Target, 5-hydroxyisourate hydrolase from Paramuricea clavata (possibly a single domain): MERFASKNDVDIESMLADKDSKSTKKATKQAVKILREYCAEKELPTEFENINKVELDNLLRHFYANARKKDGTLYSKSTMNSIRYGLARYLMNEKKVNIVEDVSFGSSNKVFSALLVELK

Starting binder, a nanobody numbered sequentially along its chain: QVQLQESGGGLVQPGGSLRLSCAASGSDLSANTVGWYRQVPGKERELVATINSDGEIKFADSARGRFTISRGNAKNTVYLQMNNLKPEDTAVYYCWSFDATGPLSLTWGQGTQVTVSS

This is the structural model for those sequences.
């Protein structure tokens, strides 16, 4: 038995492609779906990834304040965090924008922080 | 409030070209993200193309390579150049504009018919 494996570049790229869990991919898709539903209901751009940073920050601050489950009740703190991280993963992939740490998102991040104080 | 009017639609044969215009009144479009949607009766609206205030452009897969979007010199007009048109492009085309500088505001035009038929 050889001590070292014989993985080539194709095998290595396959390993990299499988690194994200199915759970993470599902959470990202759900977060995006929720924001698109919000935009549709509020008559805002559903392809939110196509607007600039300033517009996106303003959209997100309104979204964080107004997000509700389908029955009209508030999301839990845990679910709102999952939604925000899902959006962050999506937007980093689509626009190379970090909605959590980029100073351009200071306003929406302040709203998100205030929301978490109020949630259970 | 901005008001939008589309023009340039019509009947064209497959392989033909049309240029749609979206003209604003009341204010210009330079600070807004502007785009085109299309709708086939009985189906949901489909994004075609967007141009944001930074000049970033996105296309739907169905439009990529055949359509271009640009701003006019007057900064109150956006164009959609559609080349190599196919019967599947038949729809009502709506211009829209998103203003996020204050209260969020999305404005739609009235629509212009594009029909691609032999």
């Amino acid at each position: 038995m050889e001590r070292f494996a014989s993985k080539n570049d194709v095998d290595i790229e396959s390993m990299l492609a499988d690194k994200d869990s199915k759970s993470t991919k599902k959470a990202t898709k759900q977060a995006v779906k929720i924001l698109r539903e919000y935009c549709a209901e509020k008559e805002l751009p559903t392809e939110f990834e196509n607007i600039n940073k300033v517009e996106l920050d303003n959209l997100l601050r309104h979204f964080y304040a107004n997000a509700r489950k389908k029955d009209g009740t508030l999301y839990s703190k845990s679910t709102m965090n999952s939604i925000r991280y899902g959006l962050a993963r999506y937007l980093m992939n689509e626009k190379k924008v970090n909605i959590v740490e980029d100073v351009s998102f200071g306003s929406s991040n302040k709203v998100f922080s205030a929301l978490l104080v109020e949630l259970k | 409030q901005v008001q939008l009017q589309e023009s340039g639609g019509g009947l064209v044969q497959p392989g033909g070209s049309l240029r749609l215009s979206c003209a604003a009144s009341g204010s210009d479009l330079s600070a807004n993200t502007v785009g085109w949607y299309r709708q086939v009766p009985g189906k949901e609206r489909e994004l075609v193309a967007t141009i944001n205030s930074d000049g970033e452009i996105k296309f739907a897969d169905s439009a990529r390579g055949r359509f271009t979007i640009s701003r006019g010199n007057a900064k109150n007009t956006v164009y959609l150049q559609m080349n190599n048109l196919k019967p599947e492009d038949t729809a009502v085309y709506y211009c829209w504009s998103f203003d996020a500088t204050g209260p969020l505001s999305l404005t739609w035009g009235q629509g212009t018919q594009v029909t691609v038929s032999s």

The site comprised a largely loop-like stretch of the target from Glu43 to Asn52 and a neighbouring helix bearing Glu55, Asn58, Leu59 and His62. The nanobody's CDR3 lay against target Leu44, Pro45 and the helix, CDR1 and CDR2 met the region around target Asn50, Ile51 and Asn52, and the framework contacted target Glu47. All structures were predicted, and every binding outcome was computed from them rather than measured. Each design was built on, and compared with, the current lead, initially the starting nanobody.

Our model suggested that Leu106Asn greatly hindered recognition of the target. In CDR3, Leu106 had rested against target Glu43, Leu44 and Pro45, and with asparagine no reliable complex was predicted. The leucine and proline offer mostly hydrocarbon surface, so an amide placed there probably gave up water without finding a hydrogen-bond partner.

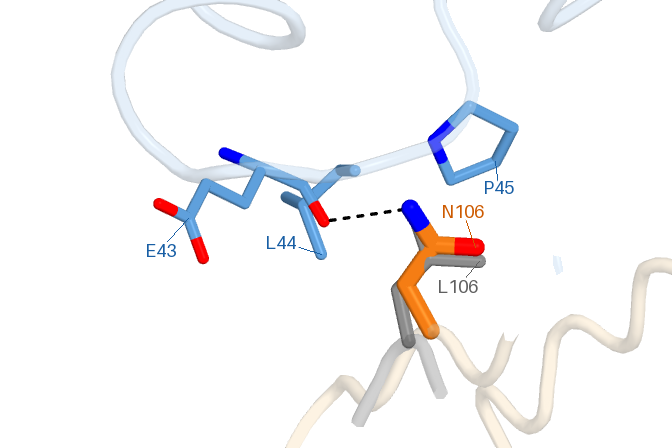
Leu106Asn beside target Glu43, Leu44 and Pro45, with the old side chain in gray, the new one in orange and target residues in blue. These views use one predicted model apiece and draw its polar contacts as dashes; a bond that most other predictions lack is treated as absent in the text.

For Ser53His, the predicted call was far worse. This CDR2 serine had hydrogen-bonded to target Asn52, whereas the histidine variant could not be placed with confidence. A rigid, polar ring may have been unable either to reproduce the hydroxyl's bond or to fit the available space.

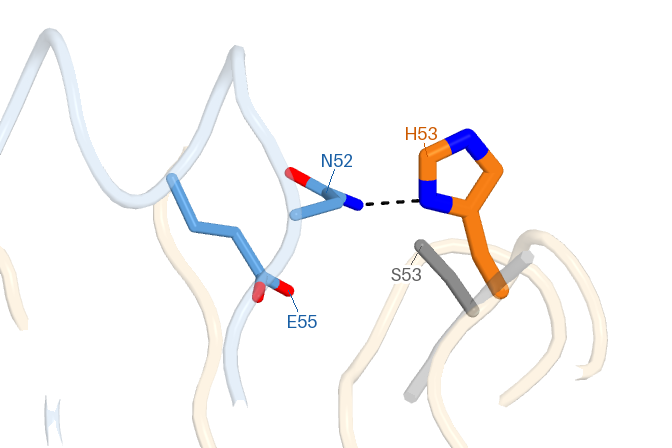
Ser53His with target Asn52 and Glu55.

Thr50Ser gave a worse predicted binder. Thr50, in CDR2, had both hydrogen-bonded to and pressed against target Asn50, and the variant's binding mode was uncertain. Serine keeps the hydroxyl but lacks the methyl group, which suggested that the methyl supplied packing or held the hydroxyl in position.

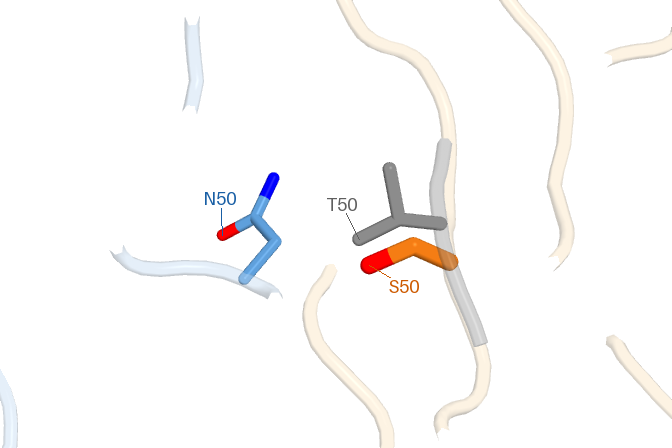
Thr50Ser with target Asn50.

The model indicated that Leu104Lys hindered recognition. Leu104, in CDR3, had nestled among target Leu44, Asn58, Leu59 and His62, and no dependable arrangement emerged with lysine. Burying a charge between the target's leucines would be costly, and an unbranched chain would probably fill the space less well.

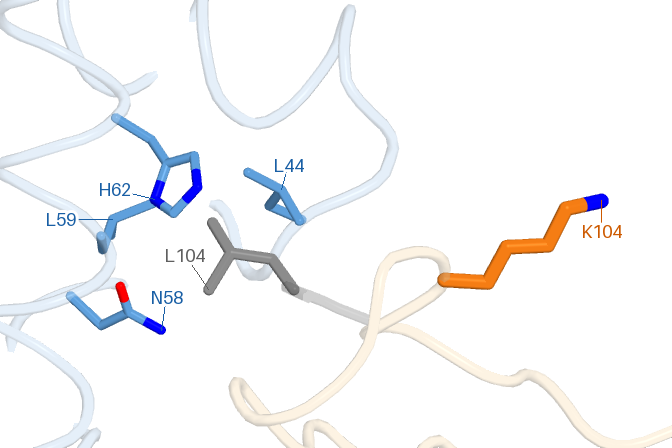
Leu104Lys, overlaid on the earlier design's pose, with target Leu44, Asn58, Leu59 and His62.

The computed call on Phe98Arg was worse. The CDR3 phenylalanine had spanned target Pro45, Ile51 and Glu55, while the arginine variant lacked a well-defined complex. Although arginine could in principle pair with the glutamate, the proline and isoleucine appeared to call for a nonpolar ring.

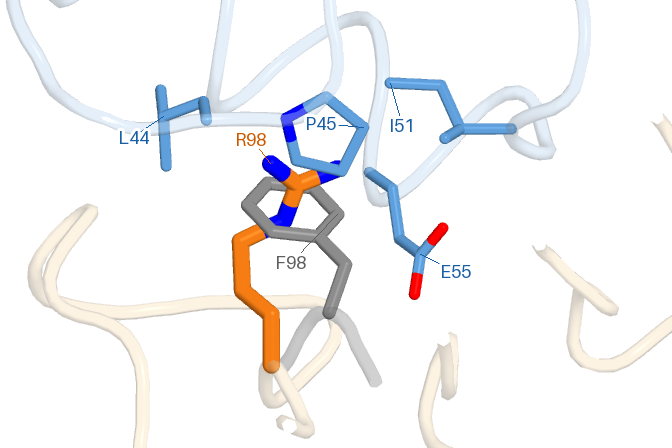
Phe98Arg with target Leu44, Pro45, Ile51 and Glu55.

Asn52Met with Leu104Gln produced a worse binder in the prediction, and its position on the target was unresolved. The binder's Asn52, in CDR2, had hydrogen-bonded to the backbone of target Asn50, a role methionine is poorly equipped for. Glutamine put a polar group into the leucine-lined space that Leu104 had occupied. Either swap, or both, could have been responsible.

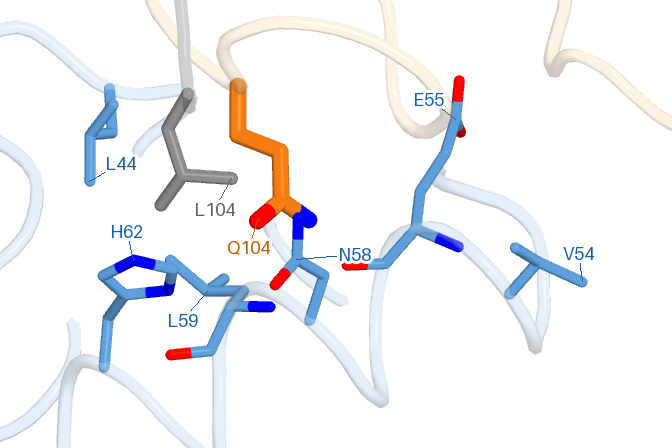
Leu104Gln, overlaid on the earlier design's pose, with target Leu44, Val54, Glu55, Asn58, Leu59 and His62.

Our model suggested that Gly102Asn had little effect on recognition. The backbone of Gly102, in CDR3, had hydrogen-bonded to target Asn58; the asparagine instead only grazed target His62. Asparagine tolerates some backbone conformations otherwise typical of glycine, which may have let the loop accommodate it. With no gain, the swap was not carried forward.

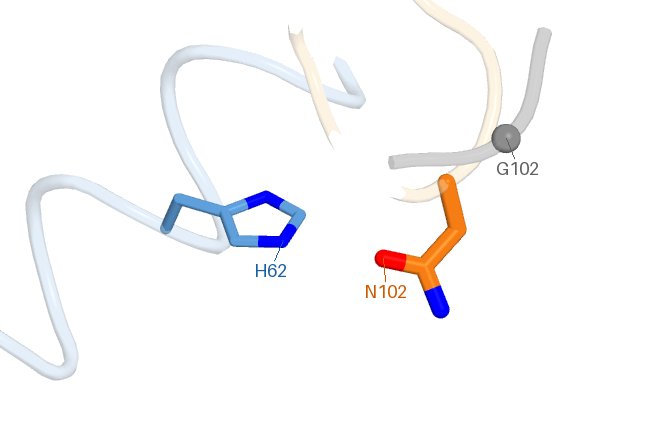
Gly102Asn with target His62.

For Thr33Ile, the predicted call was worse. In CDR1, Thr33 had leaned on target Ile51 and hydrogen-bonded to target Glu55 through both backbone and side chain. The isoleucine variant yielded no trustworthy complex. Isoleucine keeps threonine's branching next to the backbone but loses the hydroxyl, and may have sacrificed that bond without gaining useful packing.

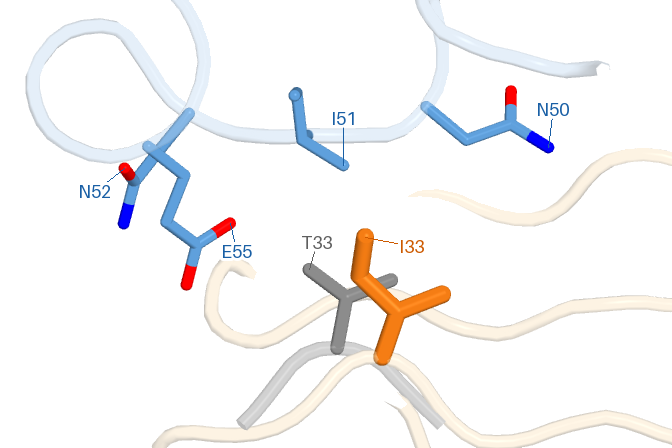
Thr33Ile with target Asn50, Ile51, Asn52 and Glu55.

Asp54Asn made a worse predicted binder. This CDR2 aspartate had only brushed target Asn52, and the variant was not docked convincingly. The swap removed a negative charge while preserving size, but so marginal a contact did not explain the result.

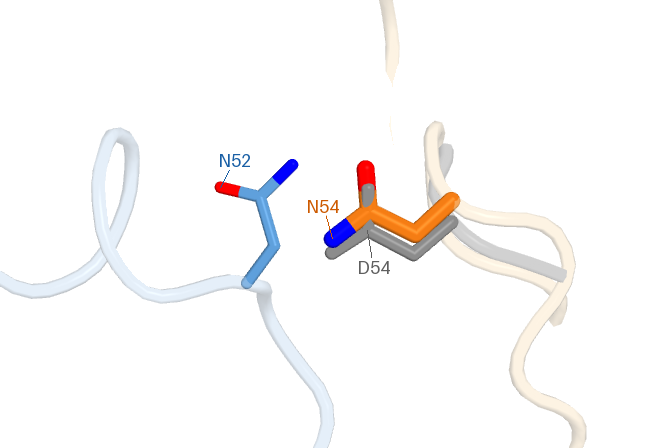
Asp54Asn with target Asn52.

The model indicated that Thr33Tyr with Thr50His hindered recognition. The threonines had engaged target Ile51 and Glu55, and target Asn50, respectively, and their replacement left no credible binding mode. Introducing bulky rings at both positions may have crowded this part of the interface, although their separate effects were unknown.

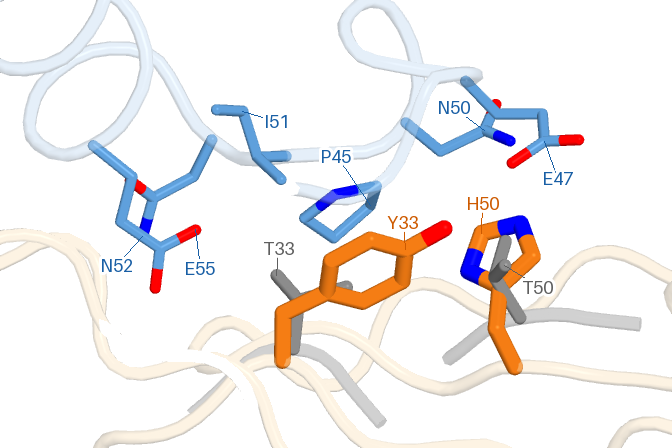
Thr33Tyr and Thr50His with target Pro45, Glu47, Asn50, Ile51, Asn52 and Glu55.

The computed call on Thr33Leu with Ser53Ile was better. Leu33 gave up the hydrogen bonds to target Glu55 and lay against target Asn50 and Ile51. Ile53 exchanged the serine's hydrogen bond to target Asn52 for packing against that residue and target Glu55. Elsewhere, Phe98 gained target Leu44 and lost Glu55, Leu104 lost target Asn58, and Leu106 lost target Glu43.

Close-fitting aliphatic side chains thus seemed to serve better than hydroxyls here, even against partly polar residues. Leucine branches farther from the backbone than isoleucine, which might explain the contrast with Thr33Ile, but Ile53 could equally have made the difference. Both swaps were kept, and this design became the current lead.

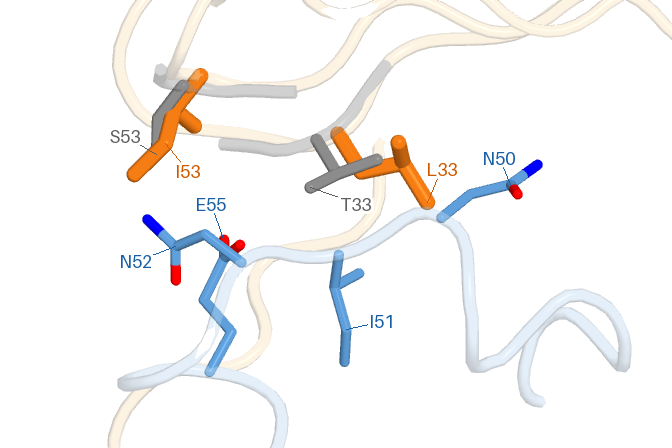
Thr33Leu and Ser53Ile with target Asn50, Ile51, Asn52 and Glu55.

Leu106Ala gave a far better predicted binder. Alanine retained the leucine's contacts with target Leu44 and Pro45, and new contacts appeared in the framework. The binder's Trp108 hydrogen-bonded to the backbone of target Glu43 and settled against target Leu44, while its Tyr37 packed against target Glu47. The smaller side chain probably let the framework approach more closely while, unlike asparagine, keeping the contact nonpolar. Ala106 joined Leu33 and Ile53 in the current lead.

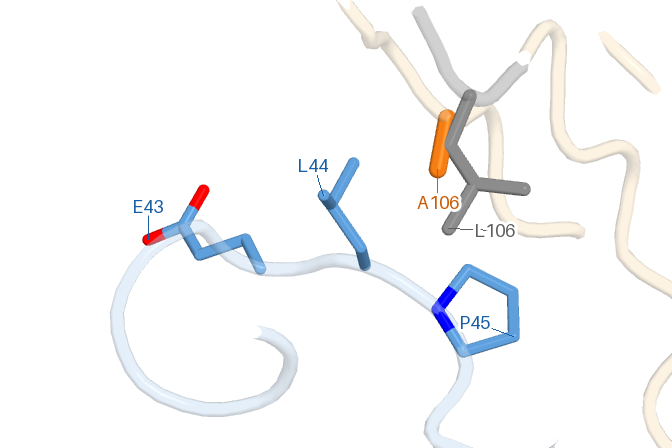
Leu106Ala with target Glu43, Leu44 and Pro45.

Our model suggested that Gly102Thr with Leu104Ile greatly hindered recognition. Gly102 had made its backbone bond to target Asn58, and Leu104 had fitted against target Leu44, Leu59 and His62; the variant could not be positioned reliably. Both new residues branch next to the backbone and may have distorted CDR3. Because the swaps came together, isoleucine's own suitability remained open.

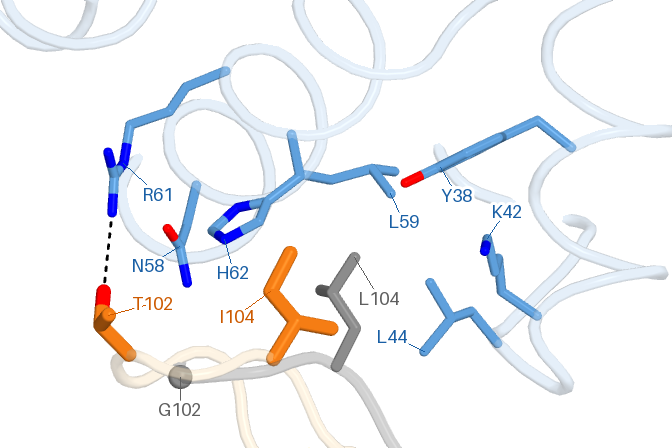
Gly102Thr and Leu104Ile with target Tyr38, Lys42, Leu44, Asn58, Leu59, Arg61 and His62.

For Leu33Thr with Ile53Ser, which restored the starting residues while keeping Ala106, the predicted call was far worse. Thr33 lost contact with target Asn50, kept Ile51 and recovered its hydrogen bonds to Glu55. Ser53 again bonded to target Asn52 in place of the isoleucine's packing. However, binder Thr50 and Asn52 lost their hydrogen bonds to target Asn50, and binder Asp54 lost one that it made to target Asn52 in the current lead.

Added packing by Tyr37, Thr50 and Phe98, on target Pro45, Asn50 and Glu55 respectively, evidently did not compensate. The aliphatic pair may therefore have helped partly by seating CDR2 so that its neighbours could form hydrogen bonds.

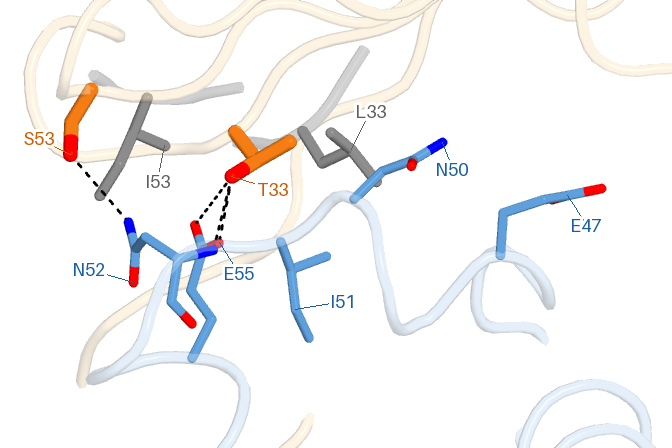
Leu33Thr and Ile53Ser with target Glu47, Asn50, Ile51, Asn52 and Glu55.

Asp54Tyr with Ser105Leu made a far worse binder in the prediction. Asp54 had hydrogen-bonded to target Asn52, whereas Ser105, in CDR3, had made only glancing contact with target Leu44. The variant's placement was uncertain. Loss of the carboxylate was a plausible cause, consistent with Asp54Asn, but the added bulk at position 105 could not be excluded.

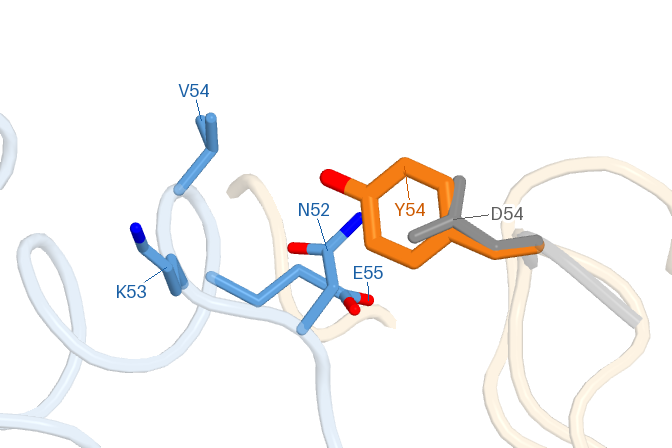
Asp54Tyr, overlaid on the earlier design's pose, with target Asn52, Lys53, Val54 and Glu55.

The model indicated that Gly102Ala greatly hindered recognition. The glycine had bonded to target Asn58 through its backbone, and adding just a methyl group left no convincing complex. Size alone was an unlikely explanation, since the larger asparagine had been tolerated in the starting nanobody. The loop may instead have needed a backbone conformation accessible to glycine and asparagine but unfavorable for alanine and threonine.

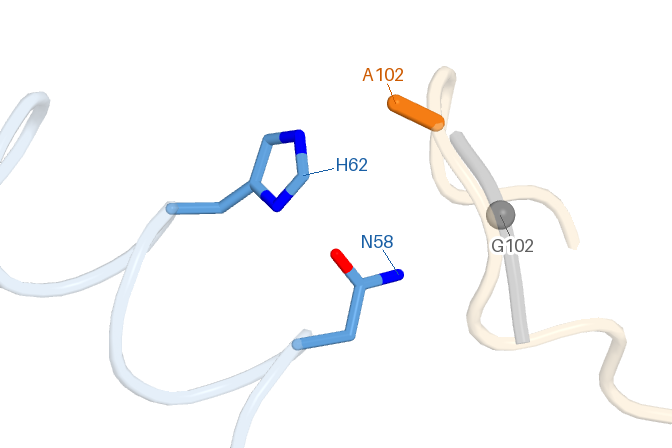
Gly102Ala with target Asn58 and His62.

The best design overall carried Thr33Leu, Ser53Ile and Leu106Ala. It was predicted to bind far better than the starting nanobody, with a confidently modelled interface.

Final sequence: QVQLQESGGGLVQPGGSLRLSCAASGSDLSANLVGWYRQVPGKERELVATINIDGEIKFADSARGRFTISRGNAKNTVYLQMNNLKPEDTAVYYCWSFDATGPLSATWGQGTQVTVSS

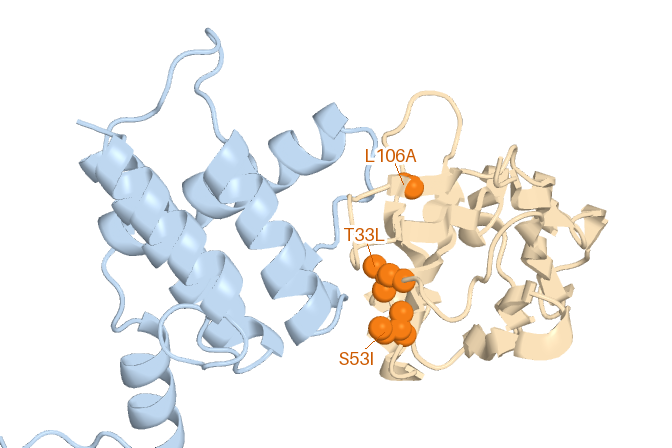
The whole final complex, with the target in pale blue, the binder in pale orange and side chains that differ from the start as orange spheres.

Taken together, the predictions favored a binder that covered the target's Leu44, Pro45, Ile51 and Leu59 with nonpolar side chains of suitable size. That meant an aromatic ring at binder position 98, leucine at 104 and a small alanine at 106, which appeared to leave room for Trp108 to reach the target loop. Leu33 and Ile53 were favored as a pair against target Asn50, Ile51, Asn52 and Glu55. Around them, the preferred design kept hydrogen bonds from binder Thr50 and Asn52 to target Asn50, from Asp54 to target Asn52, from Tyr37 to target Glu47, and from the backbones of Ala100 and Gly102 to target Asn58.

The predictions disfavored charged or polar side chains at binder positions 98, 104 and 106, histidine at 53, alanine at 102, and replacement of Thr50 or Asp54. Bulky rings at 33 and 50, and threonine at 102 with isoleucine at 104, were disfavored in the combinations tried.